# Mutating a Nanobody Against Sulfhydryl Oxidase

Our target was sulfhydryl oxidase: MHSGCPLNRRELGRASWAFLHTMAAFYPEEATPEKQKEMEEFMWTFASVYPCGYCGDTTWQEMMRHPPQVKTRSEFTQWMCELHNEVNDRLGKEQFDCSKVEERWRTGPPDGSCK

Our starting nanobody, numbered sequentially along its chain, was: QVQLVESGGGLVQAGGSLRLSCAASGYTGDFYSEGWFRQAPGKEREGVAAMRDSEGKILYADSVKGRFTISRDKGKNTVYLQMDSLKPEDTATYYCAAFTVTPGGRLKIQWGQGTQVTVSS

The two are predicted to dock like this:
Amino acid sequence: MHSGCPLNRRELGRASWAFLHTMAAFYPEEATPEKQKEMEEFMWTFASVYPCGYCGDTTWQEMMRHPPQVKTRSEFTQWMCELHNEVNDRLGKEQFDCSKVEERWRTGPPDGSCK
Amino acid sequence: QVQLVESGGGLVQAGGSLRLSCAASGYTGDFYSEGWFRQAPGKEREGVAAMRDSEGKILYADSVKGRFTISRDKGKNTVYLQMDSLKPEDTATYYCAAFTVTPGGRLKIQWGQGTQVTVSS
Repeated sequence: MHSGCPLNRRELGRASWAFLHTMAAFYPEEATPEKQKEMEEFMWTFASVYPCGYCGDTTWQEMMRHPPQVKTRSEFTQWMCELHNEVNDRLGKEQFDCSKVEERWRTGPPDGSCK
Repeated sequence: QVQLVESGGGLVQAGGSLRLSCAASGYTGDFYSEGWFRQAPGKEREGVAAMRDSEGKILYADSVKGRFTISRDKGKNTVYLQMDSLKPEDTATYYCAAFTVTPGGRLKIQWGQGTQVTVSS
């Protein structure tokens, strides 16, 4: 349980990215057309309702440039990582190595330290 | 429910112009957003231009900024893409998309069938 205080913008962002990356990491390996449409629409909706207008607008703009890739888990996890890195670049933050998304968000380090 | 029909594609010389139209039917409210996307063979579909109705915000891909103009005629329920100073790199199938809002607040996307634009040198 948190301290009872509302999340600030940075805390909300961190929680939101953790959810989005985890969601992508557990996406079907190959999604049905119906699931693809559902997830595509979810991503656009998420950006449109995000409670920081500037943050949501920035995400929407990047999704306009590079629409959600939702055919497979591999594509979606890569797309999510690239989206996050574009947002990080605009904020002057470090880039994440997108070849490591499976380790970061699904399986954990190969040494098993998260088990 | 919402149906989108693109028109206006064709073959044009580099430096020329085309105007694409996307007529919508089966929807009487305001769209949340409308946009144009394109896909060249072997490439991912990419966004070209979009407008978000509530704020009147318009976005363009960097590669088309200054050359393409998106606009809308609400009376005809039609969105347009004016394409000027066309380059061979603009060759693609162009799709319009309309975003509608369900009563529950979820966005739904309707895609058109696409219209071919070919720019020869």

Every structure and every effect on binding described here came from a computer prediction, not a laboratory experiment.

## 1. Positions 32, 57 and 109

We began with three binder mutations: tyrosine 32 to aspartate, lysine 57 to glutamate and isoleucine 109 to glutamate. Tyr32 grazed target Ser48, and Lys57 formed a salt bridge with target Asp57. Ile109, in CDR3, lay against target Glu40, Glu41 and Trp44, its backbone hydrogen-bonded to Lys37 and Glu41.

Predicted binding was greatly reduced, and no reliable complex emerged. Both new glutamates would have faced acidic residues, so repulsion was a plausible cause.

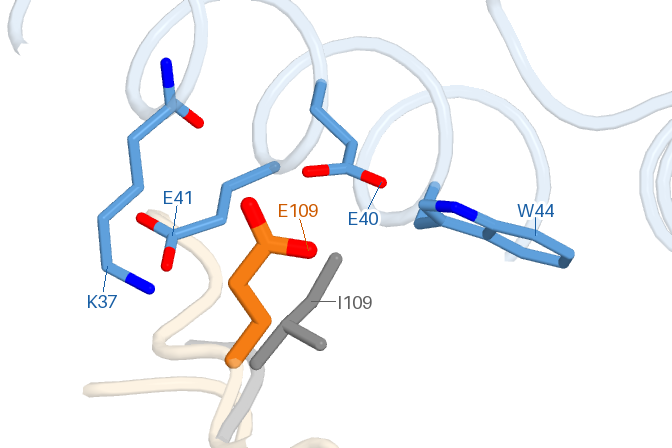
Isoleucine 109 (gray) to glutamate (orange), overlaid on the earlier pose, with target Lys37, Glu40, Glu41 and Trp44 (blue). In every panel, a dashed line is a polar contact in that particular model; the description keeps to bonds found in a majority of the models.

## 2. Positions 52 and 59

In CDR2 came arginine 52 to tyrosine and leucine 59 to proline. Arg52 made a salt bridge to target Asp57 and touched Trp60, while Leu59 rested on target Trp60 and Gln61.

This variant underperformed in silico, and its placement was uncertain. Proline removes a backbone hydrogen-bond donor and may have distorted the strand.

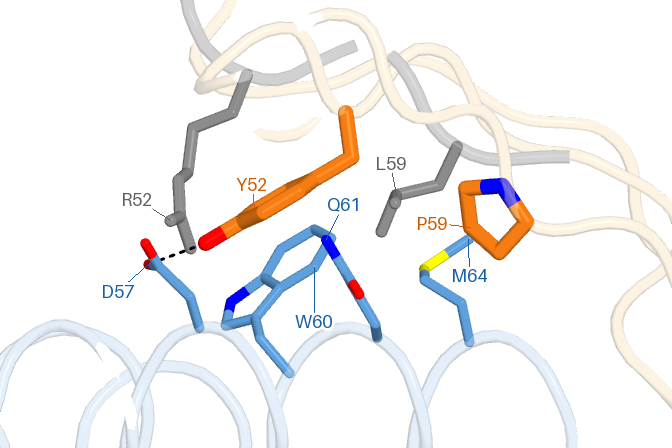
Arginine 52 to tyrosine and leucine 59 to proline, with target Asp57, Trp60, Gln61 and Met64.

## 3. Position 99

Next was phenylalanine 99 to leucine, replacing a CDR3 ring that leaned on target Trp44.

Predicted binding was essentially unchanged, so the starting design stayed. Leucine still reached Trp44, suggesting that an aromatic ring was dispensable. Elsewhere, a contact with target Pro67 appeared, while some with Thr45, Met64 and Gln69 disappeared.

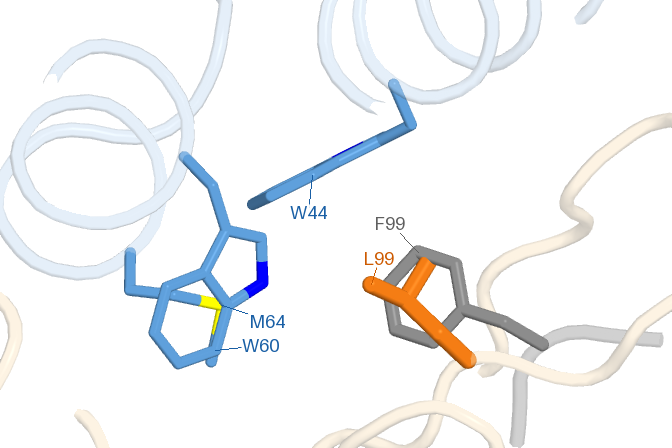
Phenylalanine 99 to leucine, with target Trp44, Trp60 and Met64.

## 4. Position 109

What about isoleucine 109 to aspartate, alone? Recall that the isoleucine sat against target Glu40, Glu41 and Trp44.

The mutation was computed to be unfavorable, leaving no dependable pose. It probably sacrificed hydrophobic contact while bringing a negative charge beside the glutamates.

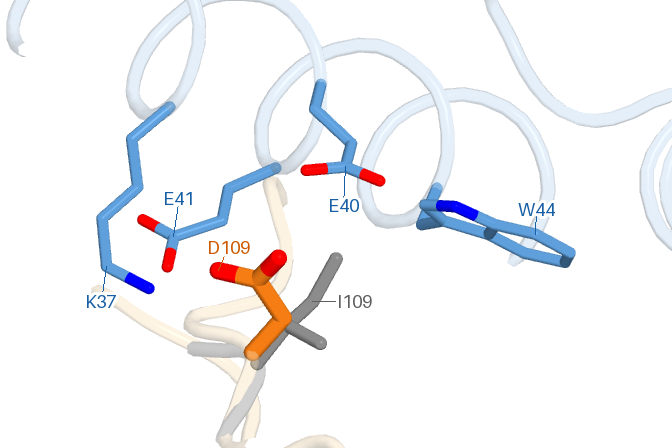
Isoleucine 109 to aspartate, overlaid on the earlier pose, with target Lys37, Glu40, Glu41 and Trp44.

## 5. Positions 57, 107 and 109

This variant combined lysine 57 to histidine, leucine 107 to proline and isoleucine 109 to histidine. Lys57 paired with target Asp57, and both CDR3 residues touched target Trp44. Leu107 also contacted target Thr45, including through a backbone hydrogen bond.

It was a far poorer predicted binder, with no clear docking position. Proline may have disrupted the backbone bonding, though either histidine could also have contributed.

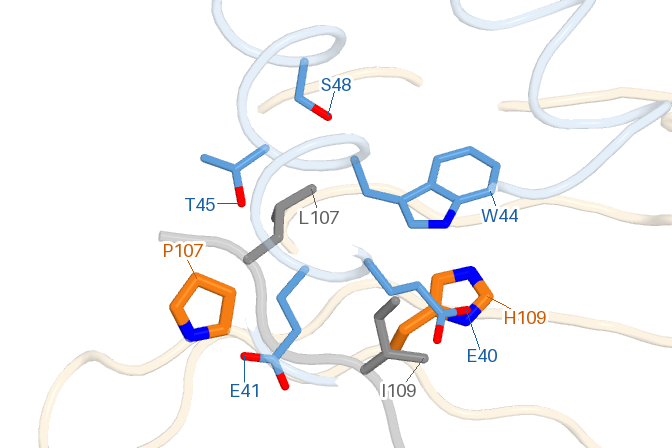
Isoleucine 109 to histidine and leucine 107 to proline, with target Glu40, Glu41, Trp44 and Thr45.

## 6. Positions 32, 57 and 99

Then came tyrosine 32 to glutamine, lysine 57 to tyrosine and phenylalanine 99 to serine. The original residues met target Ser48 (faintly), Asp57 and Trp44, respectively.

Predicted binding was reduced, and the interface could not be trusted. Losing a salt bridge and a hydrophobic contact together offered a reasonable explanation.

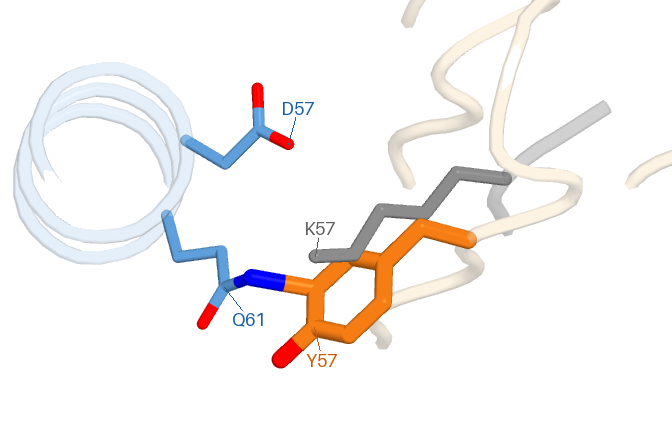
Lysine 57 to tyrosine, with target Asp57 and Gln61.

## 7. Position 32

Tyrosine 32 to histidine altered a CDR1 residue that only brushed target Ser48.

The mutation was predicted to be harmless, but was not kept. Histidine brushed the same serine, so this position apparently contributed little in the starting design.

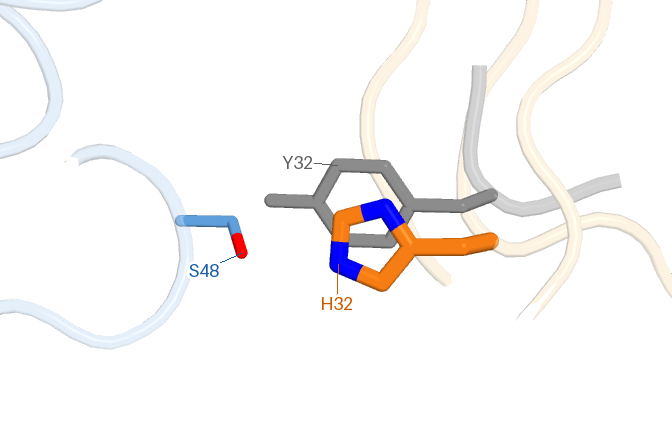
Tyrosine 32 to histidine, with target Ser48.

## 8. Position 52

Arginine 52 to tyrosine now returned by itself, replacing the residue that paired with target Asp57 and touched Trp60.

Predicted binding stayed about the same, and arginine remained. Tyrosine lay against both target residues, perhaps compensating for the lost salt bridge. That pointed to proline as the likelier problem in variant 2.

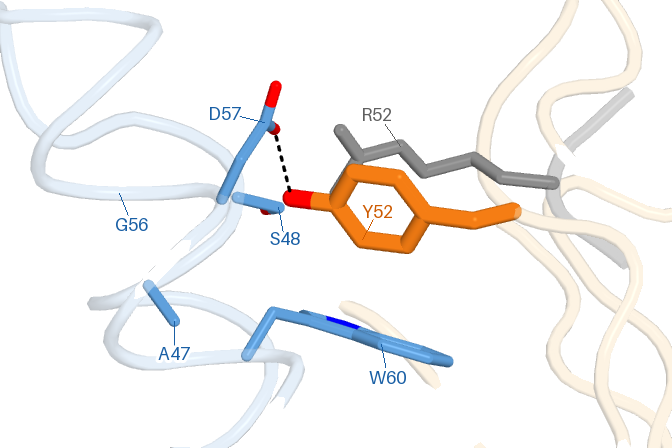
Arginine 52 to tyrosine, with target Gly56, Asp57 and Trp60.

## 9. Positions 59, 105 and 109

Here we had leucine 59 to isoleucine, glycine 105 to glutamine and isoleucine 109 to histidine. Leu59 touched target Trp60 and Gln61, Gly105 skimmed target Thr45, and Ile109 adjoined target Glu40, Glu41 and Trp44.

The combination was computed to be strongly unfavorable and gave no credible pose. Histidine 109, shared with variant 5, was a suspect, although it was never tested alone.

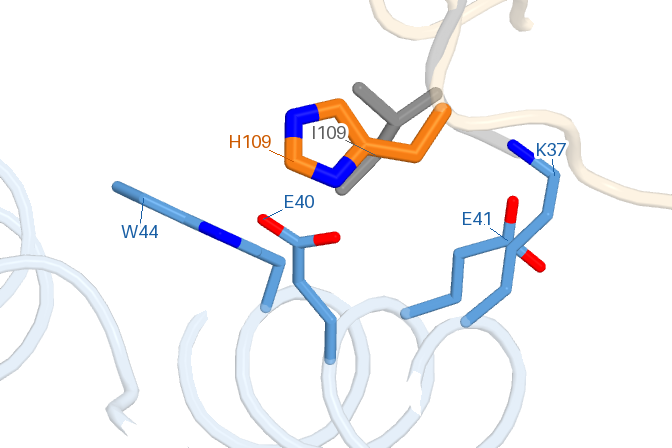
Isoleucine 109 to histidine, overlaid on the earlier pose, with target Lys37, Glu40, Glu41 and Trp44.

## 10. Positions 32, 99 and 109

Next came tyrosine 32 to lysine, phenylalanine 99 to methionine and isoleucine 109 to arginine. Tyr32 grazed target Ser48, and the other two touched target Trp44, with Ile109 also beside Glu40 and Glu41.

This variant underperformed badly in silico and could not be placed reliably. Arginine might seem suited to those glutamates, but position 109 probably needed a compact hydrophobic group more than an opposite charge.

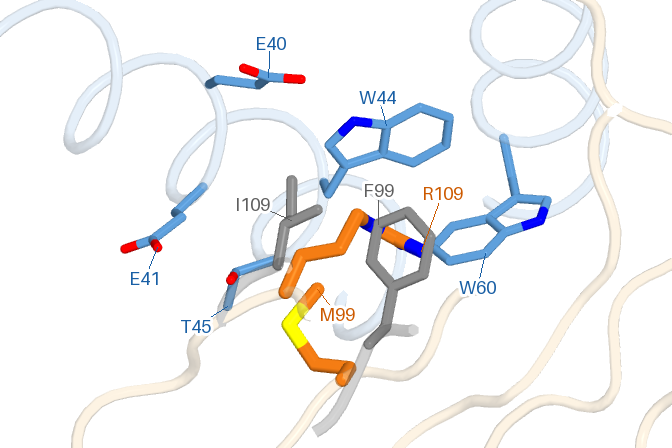
Isoleucine 109 to arginine and phenylalanine 99 to methionine, with target Glu40, Glu41, Trp44 and Trp60.

## 11. Position 107

Leucine 107 to isoleucine shifted the branch point of a side chain resting on target Trp44 and Thr45.

Predicted binding was improved, making this the best design so far. Ile107 kept those contacts and the backbone hydrogen bond to Thr45, and also reached target Ser48. Branching at the beta carbon, next to the backbone, favors extended conformations and may have steadied this stretch of CDR3.

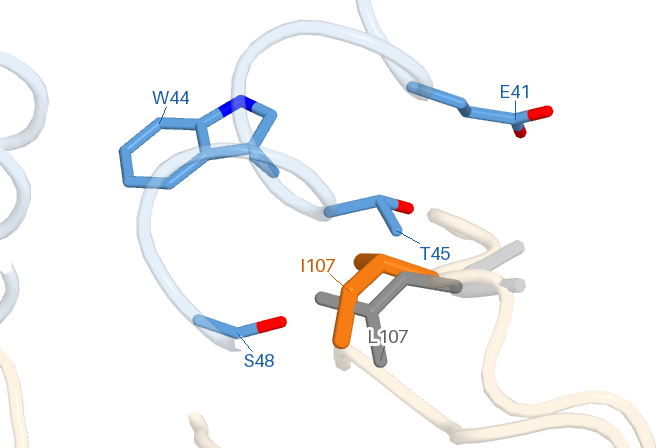
Leucine 107 to isoleucine, with target Glu41, Trp44, Thr45 and Ser48.

## 12. Position 107

On that new background, isoleucine 107 to asparagine replaced the side chain spanning target Trp44, Thr45 and Ser48.

This single mutation was predicted to be very harmful, and no convincing complex remained. Asparagine is neither hydrophobic nor beta-branched, and losing both properties probably spoiled the fit.

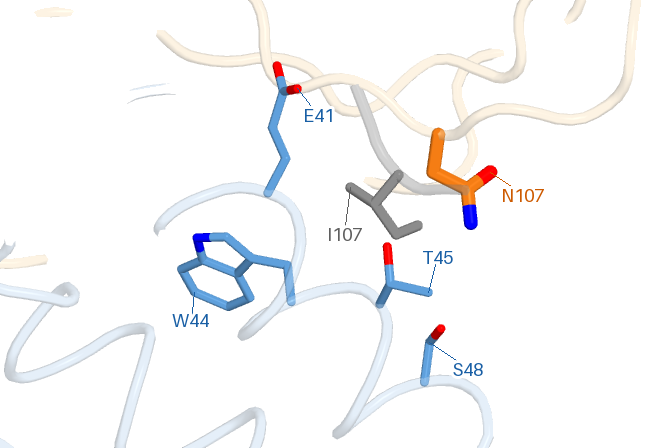
Isoleucine 107 to asparagine, overlaid on the earlier pose, with target Trp44, Thr45 and Ser48.

## 13. Positions 50, 99 and 107

We moved to alanine 50 to aspartate, phenylalanine 99 to valine and isoleucine 107 to tyrosine. Ala50 touched target Met64, Phe99 now met target Trp44 and Trp60, and Ile107 covered target Trp44, Thr45 and Ser48.

Predicted binding was sharply reduced, with the pose unresolved. A buried charge beside Met64 or crowding by the tyrosine could have been responsible.

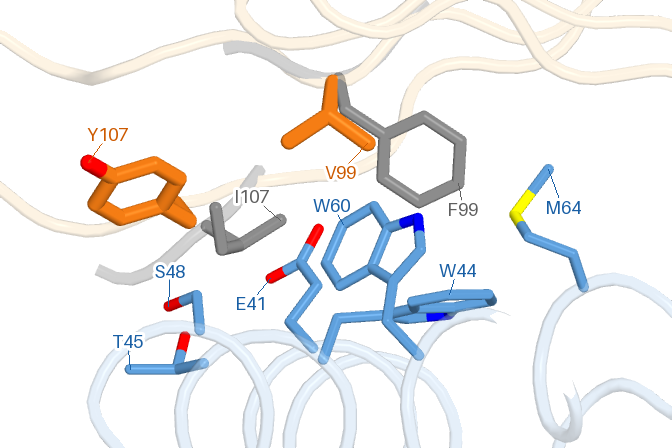
Isoleucine 107 to tyrosine and phenylalanine 99 to valine, overlaid on the earlier pose, with target Trp44, Thr45, Trp60 and Met64.

## 14. Positions 32, 33 and 107

This variant carried tyrosine 32 to leucine, serine 33 to alanine and isoleucine 107 to leucine. In the best design so far, Tyr32 lay against target Ser48 and Trp60, Ser33 grazed Trp60, and Ile107 met target Trp44, Thr45 and Ser48.

It was a poorer predicted binder. Ala33 settled against Trp60, but Leu32 only skimmed Ser48, Leu107 lost that serine, and binder Lys108 lost target Glu41. Undoing the gain of variant 11 likely explained part of the decline.

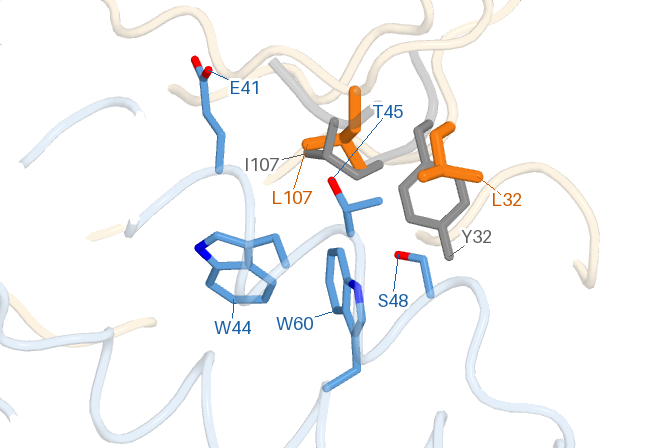
Isoleucine 107 to leucine and tyrosine 32 to leucine, with target Trp44, Thr45, Ser48 and Trp60.

## 15. Positions 50, 107 and 109

Then came alanine 50 to isoleucine, isoleucine 107 to threonine and isoleucine 109 to valine. Ala50 faced target Met64, while the isoleucines lay along the target helix bearing Trp44.

Together they were computed to be highly unfavorable, yielding no trustworthy contacts. Isoleucine may have been too bulky for position 50, but this variant could not separate the three effects.

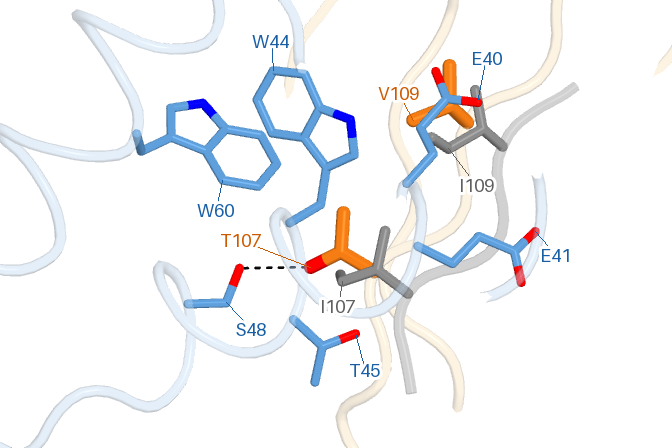
Isoleucine 107 to threonine and isoleucine 109 to valine, with target Glu40, Glu41, Trp44 and Thr45.

## 16. Positions 99, 106 and 109

All three mutations here fell in CDR3: phenylalanine 99 to leucine, arginine 106 to tryptophan and isoleucine 109 to valine. Phe99 touched target Trp44 and Trp60, Arg106 scarcely reached target Thr45, and Ile109 met target Glu40, Glu41 and Trp44.

The variant greatly outperformed the best design so far in silico and replaced it. Trp106 spread over target Glu41, Phe42 and Thr45, Val109 preserved the isoleucine's contacts, and Leu99 kept Trp44. Target Trp60 lost position 99 but gained binder Ser33, Lys57 and Leu59. The broad tryptophan ring was a plausible contributor, although no variant isolated it.

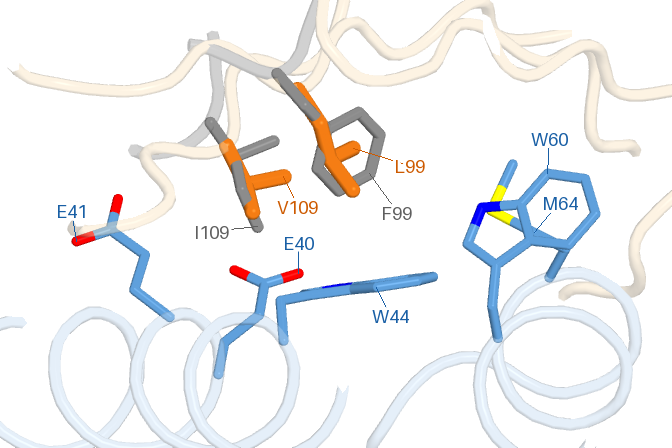
Isoleucine 109 to valine and phenylalanine 99 to leucine, with target Glu40, Glu41, Trp44 and Trp60.

## 17. Positions 59 and 101

Next were leucine 59 to tyrosine and valine 101 to lysine. Leu59 rested on target Trp60 and Gln61, whereas Val101 had no consistent partner.

This was a better predicted binder, and both mutations were carried forward. Tyr59 kept leucine's contacts and extended to target Met64 and Arg65, while Lys101 merely brushed target Ser48. New hydrogen bonds joined binder Glu44 to target His66, and binder Trp106 to target Glu41. Tyrosine's wider coverage may have helped, though a contribution from lysine could not be excluded.

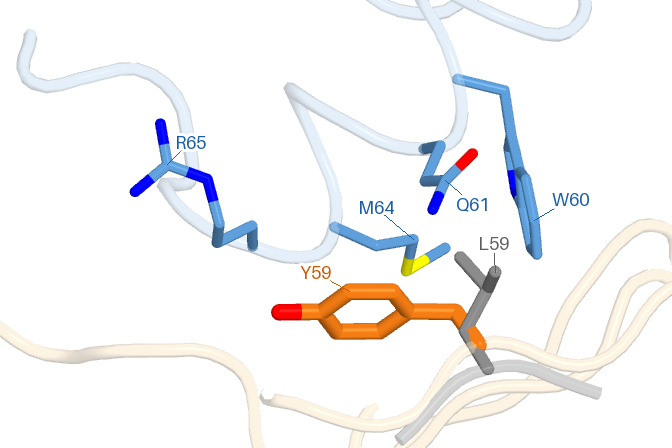
Leucine 59 to tyrosine, with target Trp60, Gln61, Met64 and Arg65.

## 18. Positions 32, 33 and 109

This variant brought tyrosine 32 to tryptophan, serine 33 to arginine and valine 109 to serine. Tyr32 lightly touched target Ser48 and Trp60, Ser33 hydrogen-bonded to Trp60, and Val109 sat against target Glu40, Glu41 and Trp44.

Predicted binding was severely reduced, with no well-defined complex. The larger CDR1 residues may have crowded Trp60, while serine offered Trp44 little hydrophobic surface.

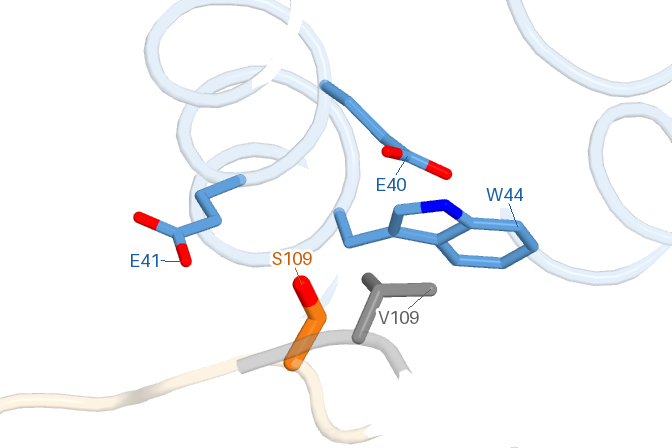
Valine 109 to serine, with target Glu40, Glu41 and Trp44.

## 19. Position 107

Isoleucine 107 to threonine now appeared alone, at the contact with target Trp44, Thr45 and Ser48.

It was predicted to be harmless, though isoleucine was retained. Threonine gave up Ser48 but kept the other contacts and added a hydrogen bond to Thr45, while binder Lys101 bonded to Ser48. Its beta branch and extra bond may explain why it was tolerated where asparagine was not. With Thr107 and Val109 each accommodated in later backgrounds, isoleucine 50 became the leading suspect in variant 15.

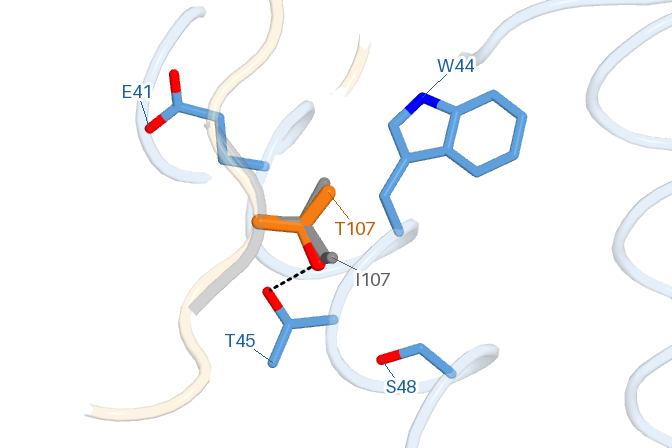
Isoleucine 107 to threonine, with target Glu41, Trp44, Thr45 and Ser48.

## What the predictions favored

The best design overall was variant 17, a far better predicted binder than the start. It carried Tyr59, Leu99, Lys101, Trp106, Ile107 and Val109, and its interface was modelled with confidence.

Its sequence was: QVQLVESGGGLVQAGGSLRLSCAASGYTGDFYSEGWFRQAPGKEREGVAAMRDSEGKIYYADSVKGRFTISRDKGKNTVYLQMDSLKPEDTATYYCAALTKTPGGWIKVQWGQGTQVTVSS

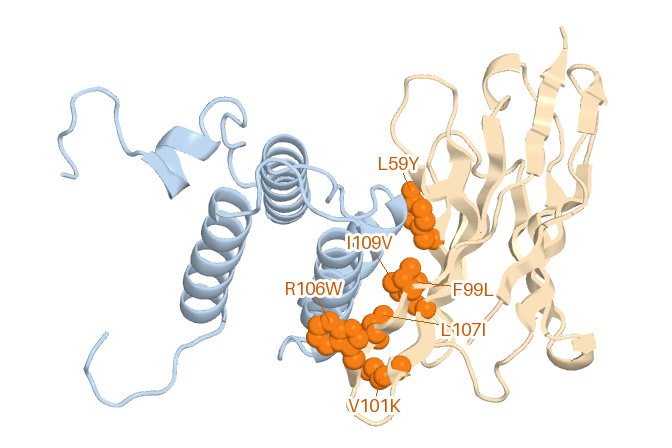
The final complex, with the target pale blue, the binder pale orange and the side chains that differ from the start as orange spheres.

So what did this target want? Along its Trp44 helix, the predictions favored a CDR3 held by backbone hydrogen bonds and compact, beta-branched side chains: isoleucine or threonine at 107, and valine or isoleucine at 109. Leucine or phenylalanine served at 99, and tryptophan at 106 was part of the largest predicted gain.

Around target Trp60 and Met64, they favored designs with a small alanine at binder position 50 and a broad tyrosine at 59, supported by Ser33 and framework Phe37. Binder Arg52 and Lys57 paired with target Asp57, although tyrosine was tolerated at 52.

The predictions argued most directly against aspartate at 109 and asparagine at 107, each tested alone. With less certainty, because the mutations came in groups, they also disfavored other charged or polar residues at 109, bulk or charge at 50, and proline at 59 or 107.